# Editing a Minibinder Against an Archaeal NUDIX Domain-Containing Protein

The binder covers a surface of an archaeal NUDIX domain-containing protein formed by one face of a helix, the loops beside it and the N-terminus. The surface is rich in charged side chains, and the 80-residue minibinder lays two helices across it. Every structure described here, like every gain, loss or neutral result, is a computational estimate rather than a measurement.

Target sequence: MISSEKYKDILEEIPICCVDLLIHEGKKILLIKRNEEPEKNKWALIGGRIHKKESLINAVKRKAFEEIGCEIEIEKFLGVYETVFDKGSFEDLKTGIHTINMTYLARLKNPKEEIKVDSTSSEYKWFNKIEKNIAIAVQKVIKDSKILD

Starting binder sequence: MSEEERRERDAEKMEAELRRDLDKMEFVLERAKDDGNRERYRSLAEFMEEDFRKKRRQMEEYGLDTGLIDRAIEIAREIR

Predicted starting complex, target first:
């Protein structure tokens, strides 16, 4: 396990590999509201850091459980996306944060099952159109997916 | 900050993460208790048990308390 101080040092020096999930049912997509910087109070994909020696598929399954308590079925790989945030946008990092996001299209394995977000985090919402308060990087993923077309 | 203070802070963050994981497993267990639903959640419970056991092994290697992760594993086994 990495201490929080060592993890901050790593964030300062290298980009971090993450997975992201665009979960949809028909022509609506599931987003969660961030409680943390960067982009606090913006709607974002579920996802996060890949653990060392963890496969991409296992990472997306784990993040789905962790963030919404659900099992997902992966439909396809949407591509690689990046986020870059400037100094001071996250955890007092002096150089900002840079993430490389392997992004997947998925569905809930059990349609209409109840979603539970973290007690310390966000709401969830199903969107049928792109709205201004969706994070900019996420708007690009949604557009590329053509789910809402 | 002293080394002991850093360890205590890191332990508190780990505990918060584990409590969130535990809350999610309890939520899944409640859904699984409905008549006919246990089978729907068996694959998720099996996947999460495996993931929790990997985390538990790491925690043991670092001498960390495993009480919360053990509860999460127990719930996953109960769903199965």
């Amino acid at each position: 396990m990495i201490s929080s101080e060592k993890y901050k040092d790593i964030l300062e020096e290298i980009p971090i590999c993450c997975v992201d999930l665009l979960i949809h049912e028909g022509k609506k997509i599931l987003l969660i509201k961030r409680n943390e910087e960067p982009e606090k109070n913006k709607w974002a994909l579920i996802g996060g850091r890949i653990h060392k020696k963890e496969s991409l598929i296992n990472a997306v399954k784990r993040k789905a459980f962790e963030e919404i308590g659900c099992e997902i079925e992966i439909e396809k790989f949407l591509g690689v996306y990046e986020t870059v945030f400037d100094k001071g946008s996250f955890e007092d990092l002096k150089t900002g944060i840079h993430t490389i996001n392997m992004t997947y299209l998925a569905r809930l394995k059990n349609p209409k099952e109840e979603i539970k977000v973290d007690s310390t985090s966000s709401e969830y919402k199903w969107f049928n159109k792109i709205e201004k308060n969706i994070a900019i990087a996420v708007q690009k993923v949604i557009k590329d997916s053509k789910i809402l077309d | 900050m002293s080394e002991e203070e850093r360890r205590e802070r890191d332990a508190e963050k780990m505990e918060a993460e584990l409590r969130r994981d535990l809350d999610k497993m309890e939520f899944v267990l409640e859904r699984a208790k409905d008549d006919g639903n246990r089978e729907r959640y068996r694959s998720l419970a099996e996947f999460m048990e495996e993931d929790f056991r990997k985390k538990r092994r790491q925690m043991e290697e670092y001498g960390l308390d495993t009480g919360l992760i053990d509860r999460a594993i127990e719930i996953a086994r109960e769903i199965r």

Each round edits the binder and compares the result with the best design so far, initially the starting sequence.

## Round 1: K24Y

In the binder's first helix, K24 lies against target F65, G69, K116 and V117, hydrogen-bonds to the E66 backbone and forms a salt bridge with D118. Tyrosine here is expected to reduce affinity sharply. No reliable pose emerges, perhaps because a rigid, neutral ring cannot replace a slender, charged chain.

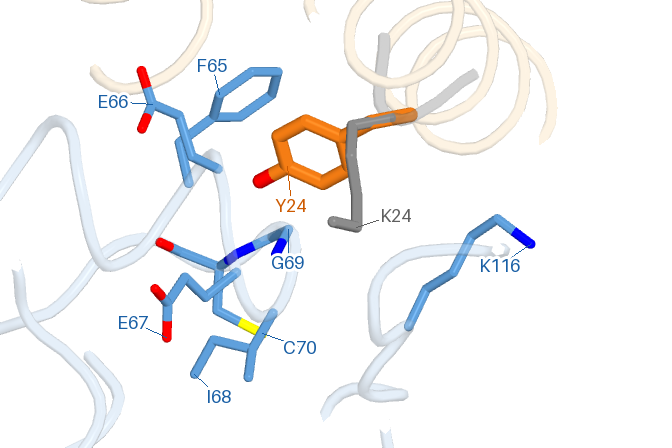
K24Y overlaid on the earlier pose near target F65, E66 and K116, with the old side chain gray, the new one orange and target residues blue. Throughout, dashed lines are the polar contacts of just the one model drawn; the text goes by what most predictions agree on, which may be fewer bonds.

## Round 2: K24H

Histidine replaces the same lysine, which reaches the target's E66 backbone and D118. Predicted affinity is far lower, and the binder's placement is uncertain. Histidine is shorter and mostly uncharged, again suggesting a need for reach and positive charge.

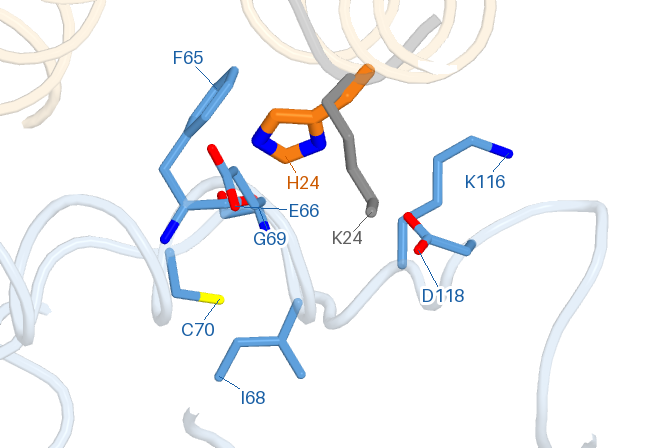
K24H overlaid on the earlier pose beside target F65, E66 and D118.

## Round 3: D23S

The neighbouring binder residue, D23, only grazes target K116. Serine brings a large predicted loss, with no dependable pose. So faint a contact hardly explains this, although attraction between the opposite charges may contribute.

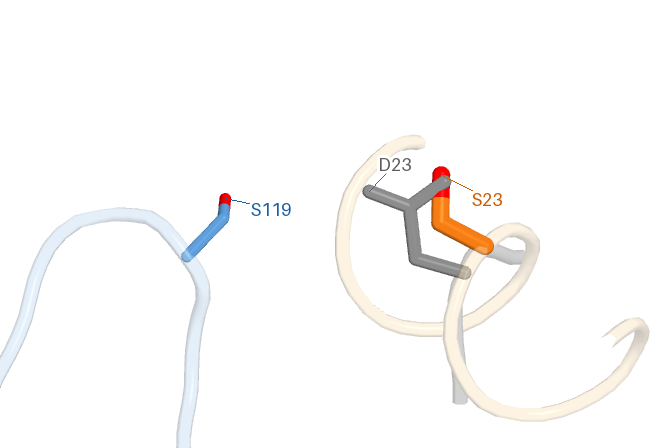
D23S overlaid on the earlier pose near target S119.

## Round 4: F47Y

F47, in the binder's second helix, rests on target N58, K61 and R62. Tyrosine is predicted to bind much worse, and the complex cannot be modelled with confidence. The added hydroxyl may fit poorly against the nonpolar stems of these side chains.

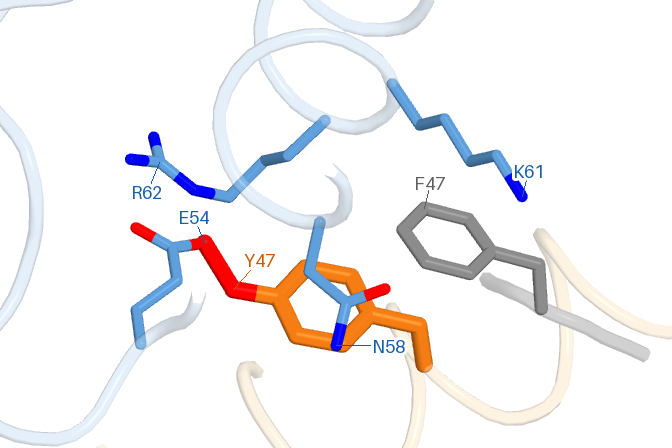
F47Y beside target N58, K61 and R62.

## Round 5: Y41K

The binder's Y41, also in the second helix, brushes target N110 and E113. Lysine is predicted to be very harmful and leaves the pose unresolved. These marginal contacts offer no clear explanation.

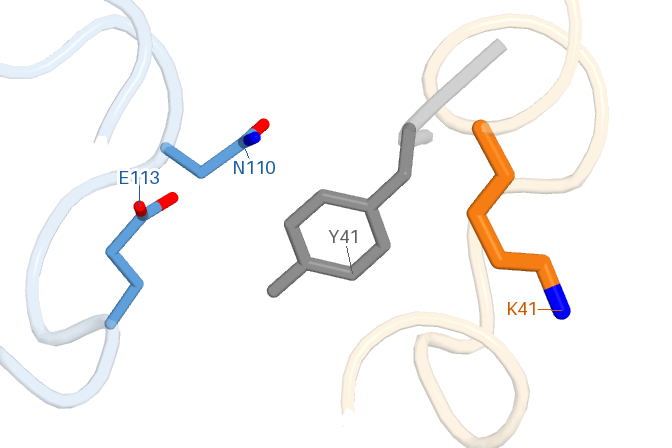
Y41K overlaid on the earlier pose near target N110 and E113.

## Round 6: L44R

One helical turn along, binder L44 sits against target F65 and E71. With arginine, predicted affinity is much lower and no convincing arrangement appears. Despite the nearby glutamate, a long, charged side chain probably suits the F65 ring poorly.

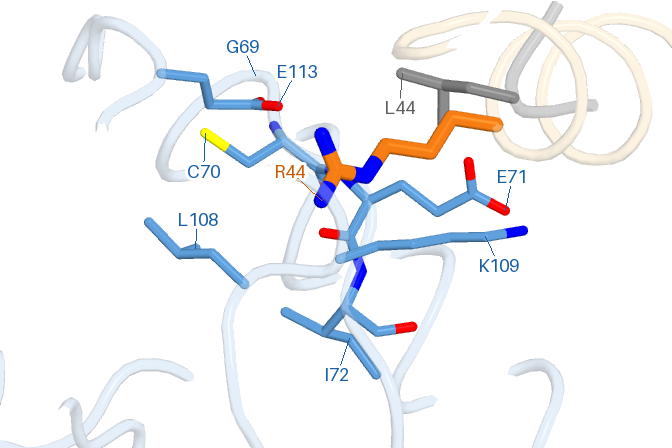
L44R overlaid on the earlier pose near target C70, E71 and E113.

## Round 7: D21G + K24G

Binder D21 lies near the like-charged target E66, while K24 engages F65, the E66 backbone and D118. Two glycines give a large predicted loss and no trustworthy pose. Removing the lysine and loosening the helix could outweigh any relief of repulsion, but the effects cannot be separated.

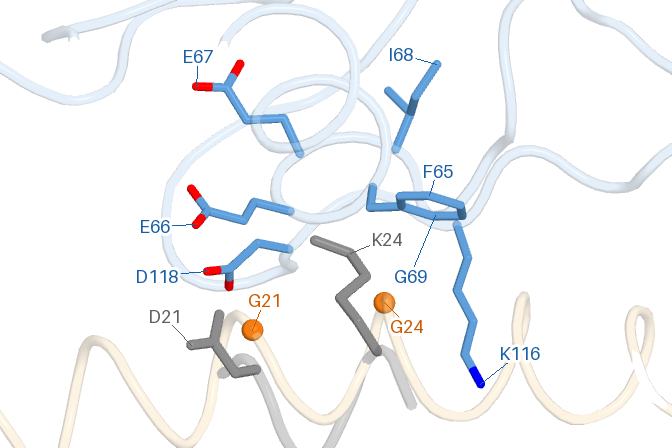
D21G + K24G beside target F65, E66 and D118.

## Round 8: R40K + F52L

In the binder's second helix, R40 touches target N110 and F52 touches F65. Lysine and leucine together are expected to reduce affinity greatly, leaving the binding mode undefined. Lost aromatic packing is a plausible cause, though either edit could be responsible.

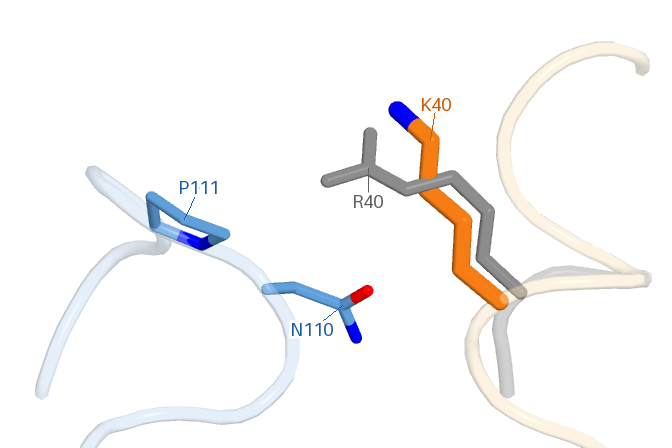
R40K overlaid on the earlier pose near target N110 and P111.

## Round 9: D10H + F27Y

Binder D10 contacts target S3 and hydrogen-bonds to the side chain and backbone of S4; binder F27 lies on E114 and K116. The edited pair is predicted to bind far worse and finds no credible pose. Histidine may disrupt the hydrogen bonds, or tyrosine's hydroxyl the packing.

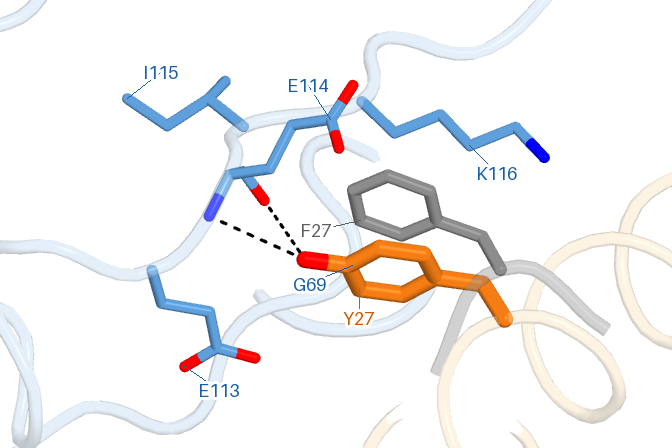
F27Y beside target E114, I115 and K116.

## Round 10: F27R

This round changes only the binder's F27, which covers target E114 and K116. Arginine is predicted to be strongly harmful. Its placement is unresolved, but the loop seems to favor a nonpolar ring, and K116 may repel the new charge.

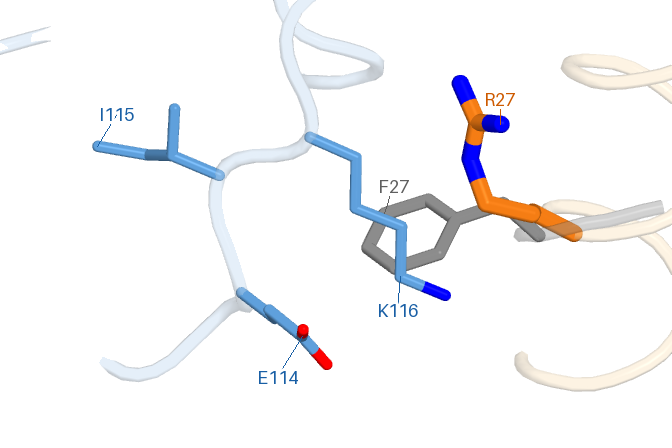
F27R beside target E114, I115 and K116.

## Round 11: R53E

R53, in the binder's second helix, has no lasting contact with the target. Reversing its charge is expected to enhance affinity, and R53E is carried forward. The glutamate makes no steady contact either, so any benefit is presumably indirect, perhaps through charge balance within the binder.

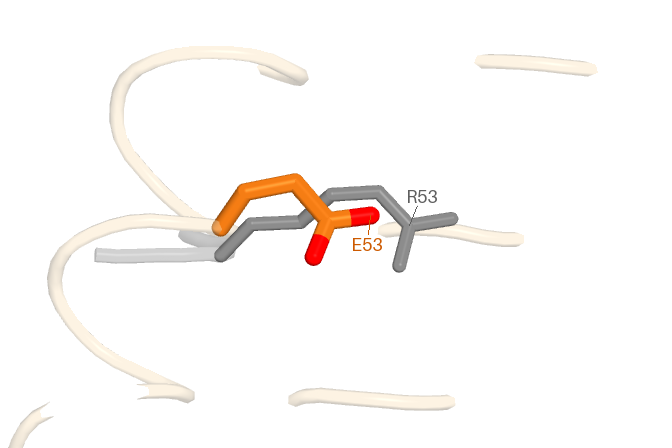
R53E, with no target residue close enough to be drawn.

## Round 12: R31K

In the best design so far, R31 of the binder's first helix simply leans on target E113. Lysine brings a large predicted gain and is kept. It forms a salt bridge with E113, packs against E114 and hydrogen-bonds to the G69 and E114 backbones. Binder F27, V28 and L44 gain contacts with target G69, F65 and C70 respectively, while binder R20 loses a salt bridge to D118. Arginine made similar polar contacts in the starting model, so the smaller lysine tip may just fit this niche better.

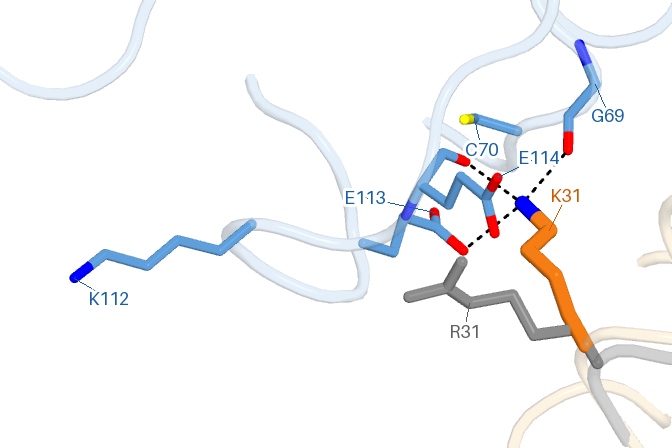
R31K beside target G69, E113 and E114.

## Round 13: F52Y

Tyrosine replaces binder F52, which meets the ring of target F65. Predicted affinity is far lower. The tyrosine scarcely reaches F65, and binder L44 loses target C70, while binder K31 shifts its packing from E114 to E113. The hydroxyl probably unsettles a nonpolar cluster.

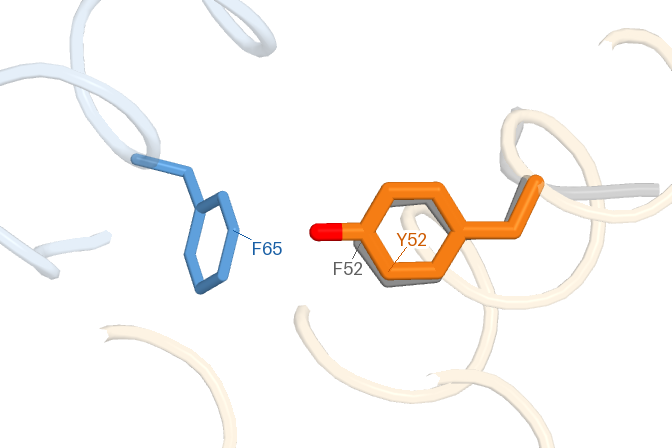
F52Y beside target F65.

## Round 14: R20K

R20, in the binder's first helix, rests against target D118. Lysine is predicted to be harmless but no better, and is not retained. It keeps that contact, and binder K24 gains one with target V117. Either long, positive side chain appears to serve.

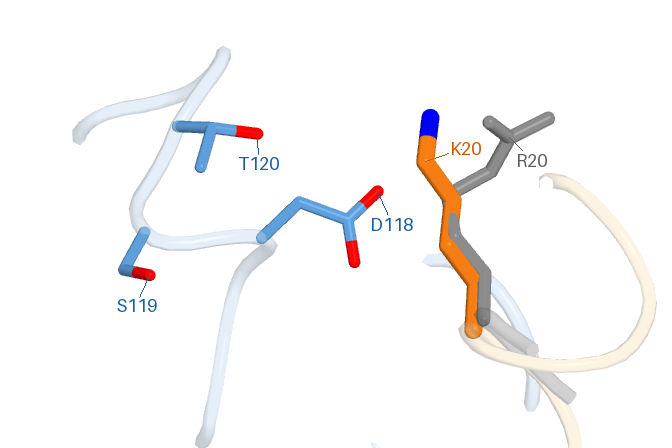
R20K beside target D118, S119 and T120.

## Round 15: F27I

Binder F27 now spans target G69, E114, I115 and K116. Isoleucine is predicted to bind much worse, yielding no reliable model of the complex. Hydrophobicity alone seems insufficient here; the flat ring probably matters too.

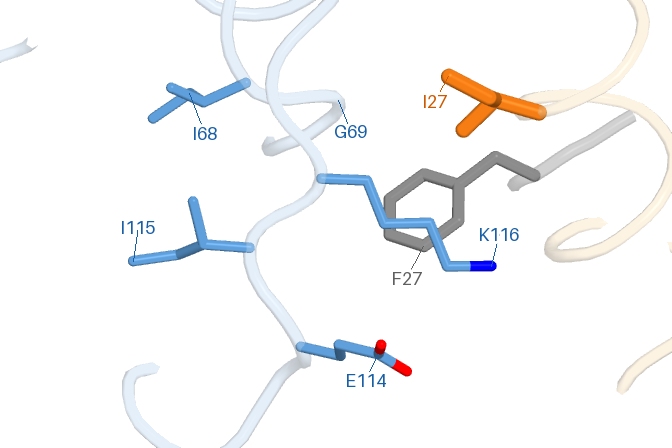
F27I beside target G69, E114, I115 and K116.

## Round 16: D34R + D51Y

Binder D34, in the first helix, has no steady target contact, and D51, in the second, sits near the like-charged target E54. Together, arginine and tyrosine are predicted to be helpful, and both are carried forward. R34 forms a salt bridge with target E114. Y51 packs against target H51 and R62 and hydrogen-bonds to that histidine, although binder V28 loses touch with target F65. Removing acids near an acidic surface plausibly helps, but neither edit can be credited alone.

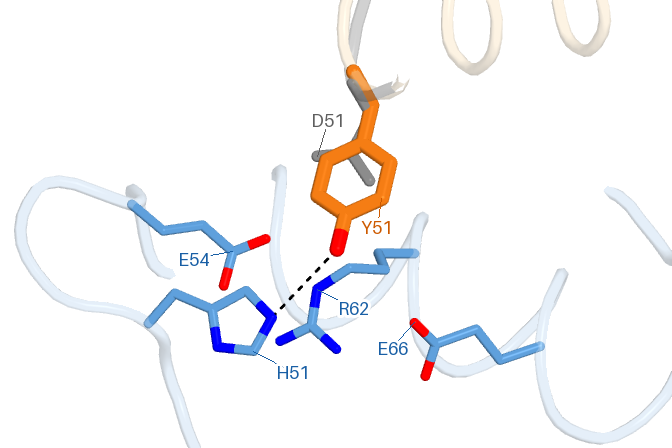
D51Y beside target H51, E54 and R62.

## Round 17: S43V + F47W

In the second helix, binder S43 hydrogen-bonds to target E71 and K109, and F47 lies on N58, K61 and R62. Valine and tryptophan produce a large predicted loss. W47 keeps the same partners, but V43 only packs against E71. Binder L44 loses target C70, and binder R9 approaches the like-charged target K8. The missing hydroxyl, the larger ring or both may be responsible.

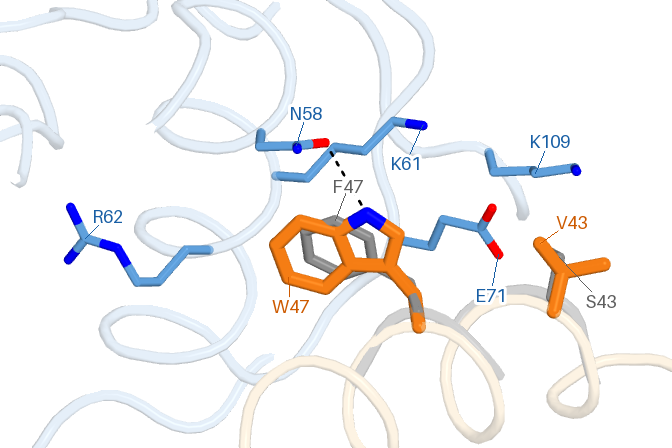
S43V + F47W beside target N58, K61, R62, E71 and K109.

## Round 18: S43A + M59F

Binder S43, which bonds to target E71 and K109, becomes alanine, while binder M59, which touches target M1, becomes phenylalanine. The combination is expected to reduce affinity severely. A43 hardly reaches E71, and F59 holds no steady contact. Binder M25 and L44 slip off target F65, though F47 gains it. Losing the serine's hydrogen bonds would fit both rounds that edit it, but neither isolates that effect.

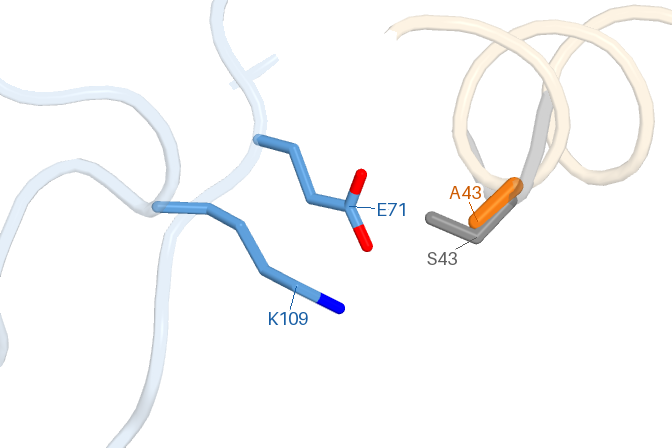
S43A beside target E71 and K109.

## Round 19: F47E

Glutamate replaces binder F47 over target N58, K61 and R62. Predicted affinity is far lower, and the pose becomes uncertain. Despite its positive charges, this patch appears to prefer a nonpolar ring against the side-chain stems.

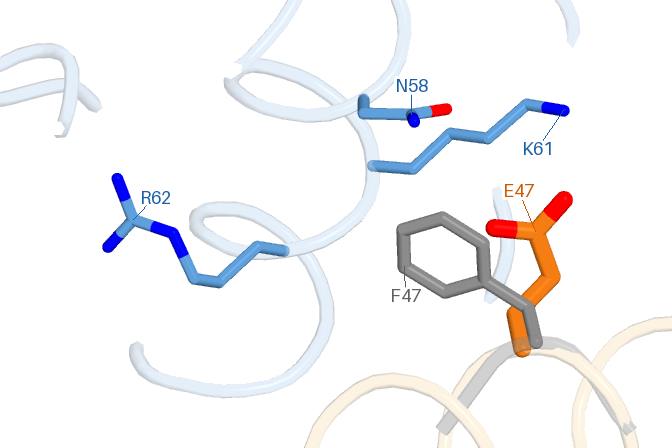
F47E overlaid on the earlier pose beside target N58, K61 and R62.

## The resulting design

The best design overall carries R31K + D34R + D51Y + R53E. It is predicted to bind far better than the starting design, with a confidently modelled interface.

Final binder sequence: MSEEERRERDAEKMEAELRRDLDKMEFVLEKAKRDGNRERYRSLAEFMEEYFEKKRRQMEEYGLDTGLIDRAIEIAREIR

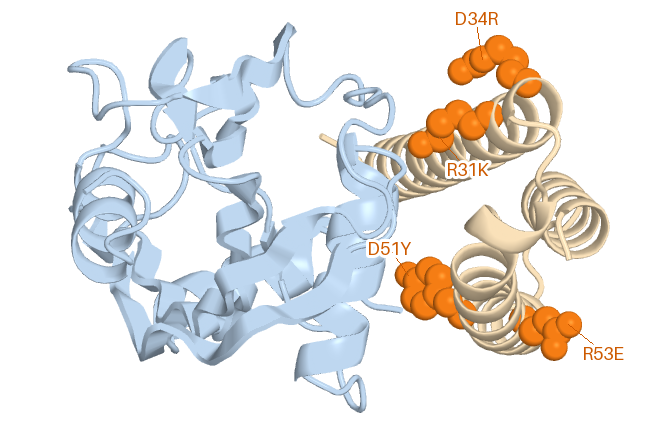
The final complex, with the target pale blue, the binder pale orange and side chains that differ from the start as orange spheres.

## What this target wants from a binder

The predictions favor a nonpolar cluster around target F65, supplied by binder M25, L44, M48 and F52. They also favor phenylalanine at binder positions 27 and 47, laid across the target's E114–K116 loop and its N58, K61 and R62 patch.

Around this core, the models prefer lysine at binder positions 24 and 31, where it reaches the target backbone, and accept lysine or arginine at 20. Binder D23, Y41 and E53 are worth keeping, for less evident reasons. Paired edits give weaker support to binder S43 beside target E71 and K109, R34 beside target E114, and Y51 beside target H51 and R62.

The predictions argue against replacing the binder's K24 with a ring or adding hydroxyls to F47 and F52. They also disfavor trading nonpolar packing at binder positions 27, 44 and 47 for a charge, even when an opposite charge lies nearby on the target.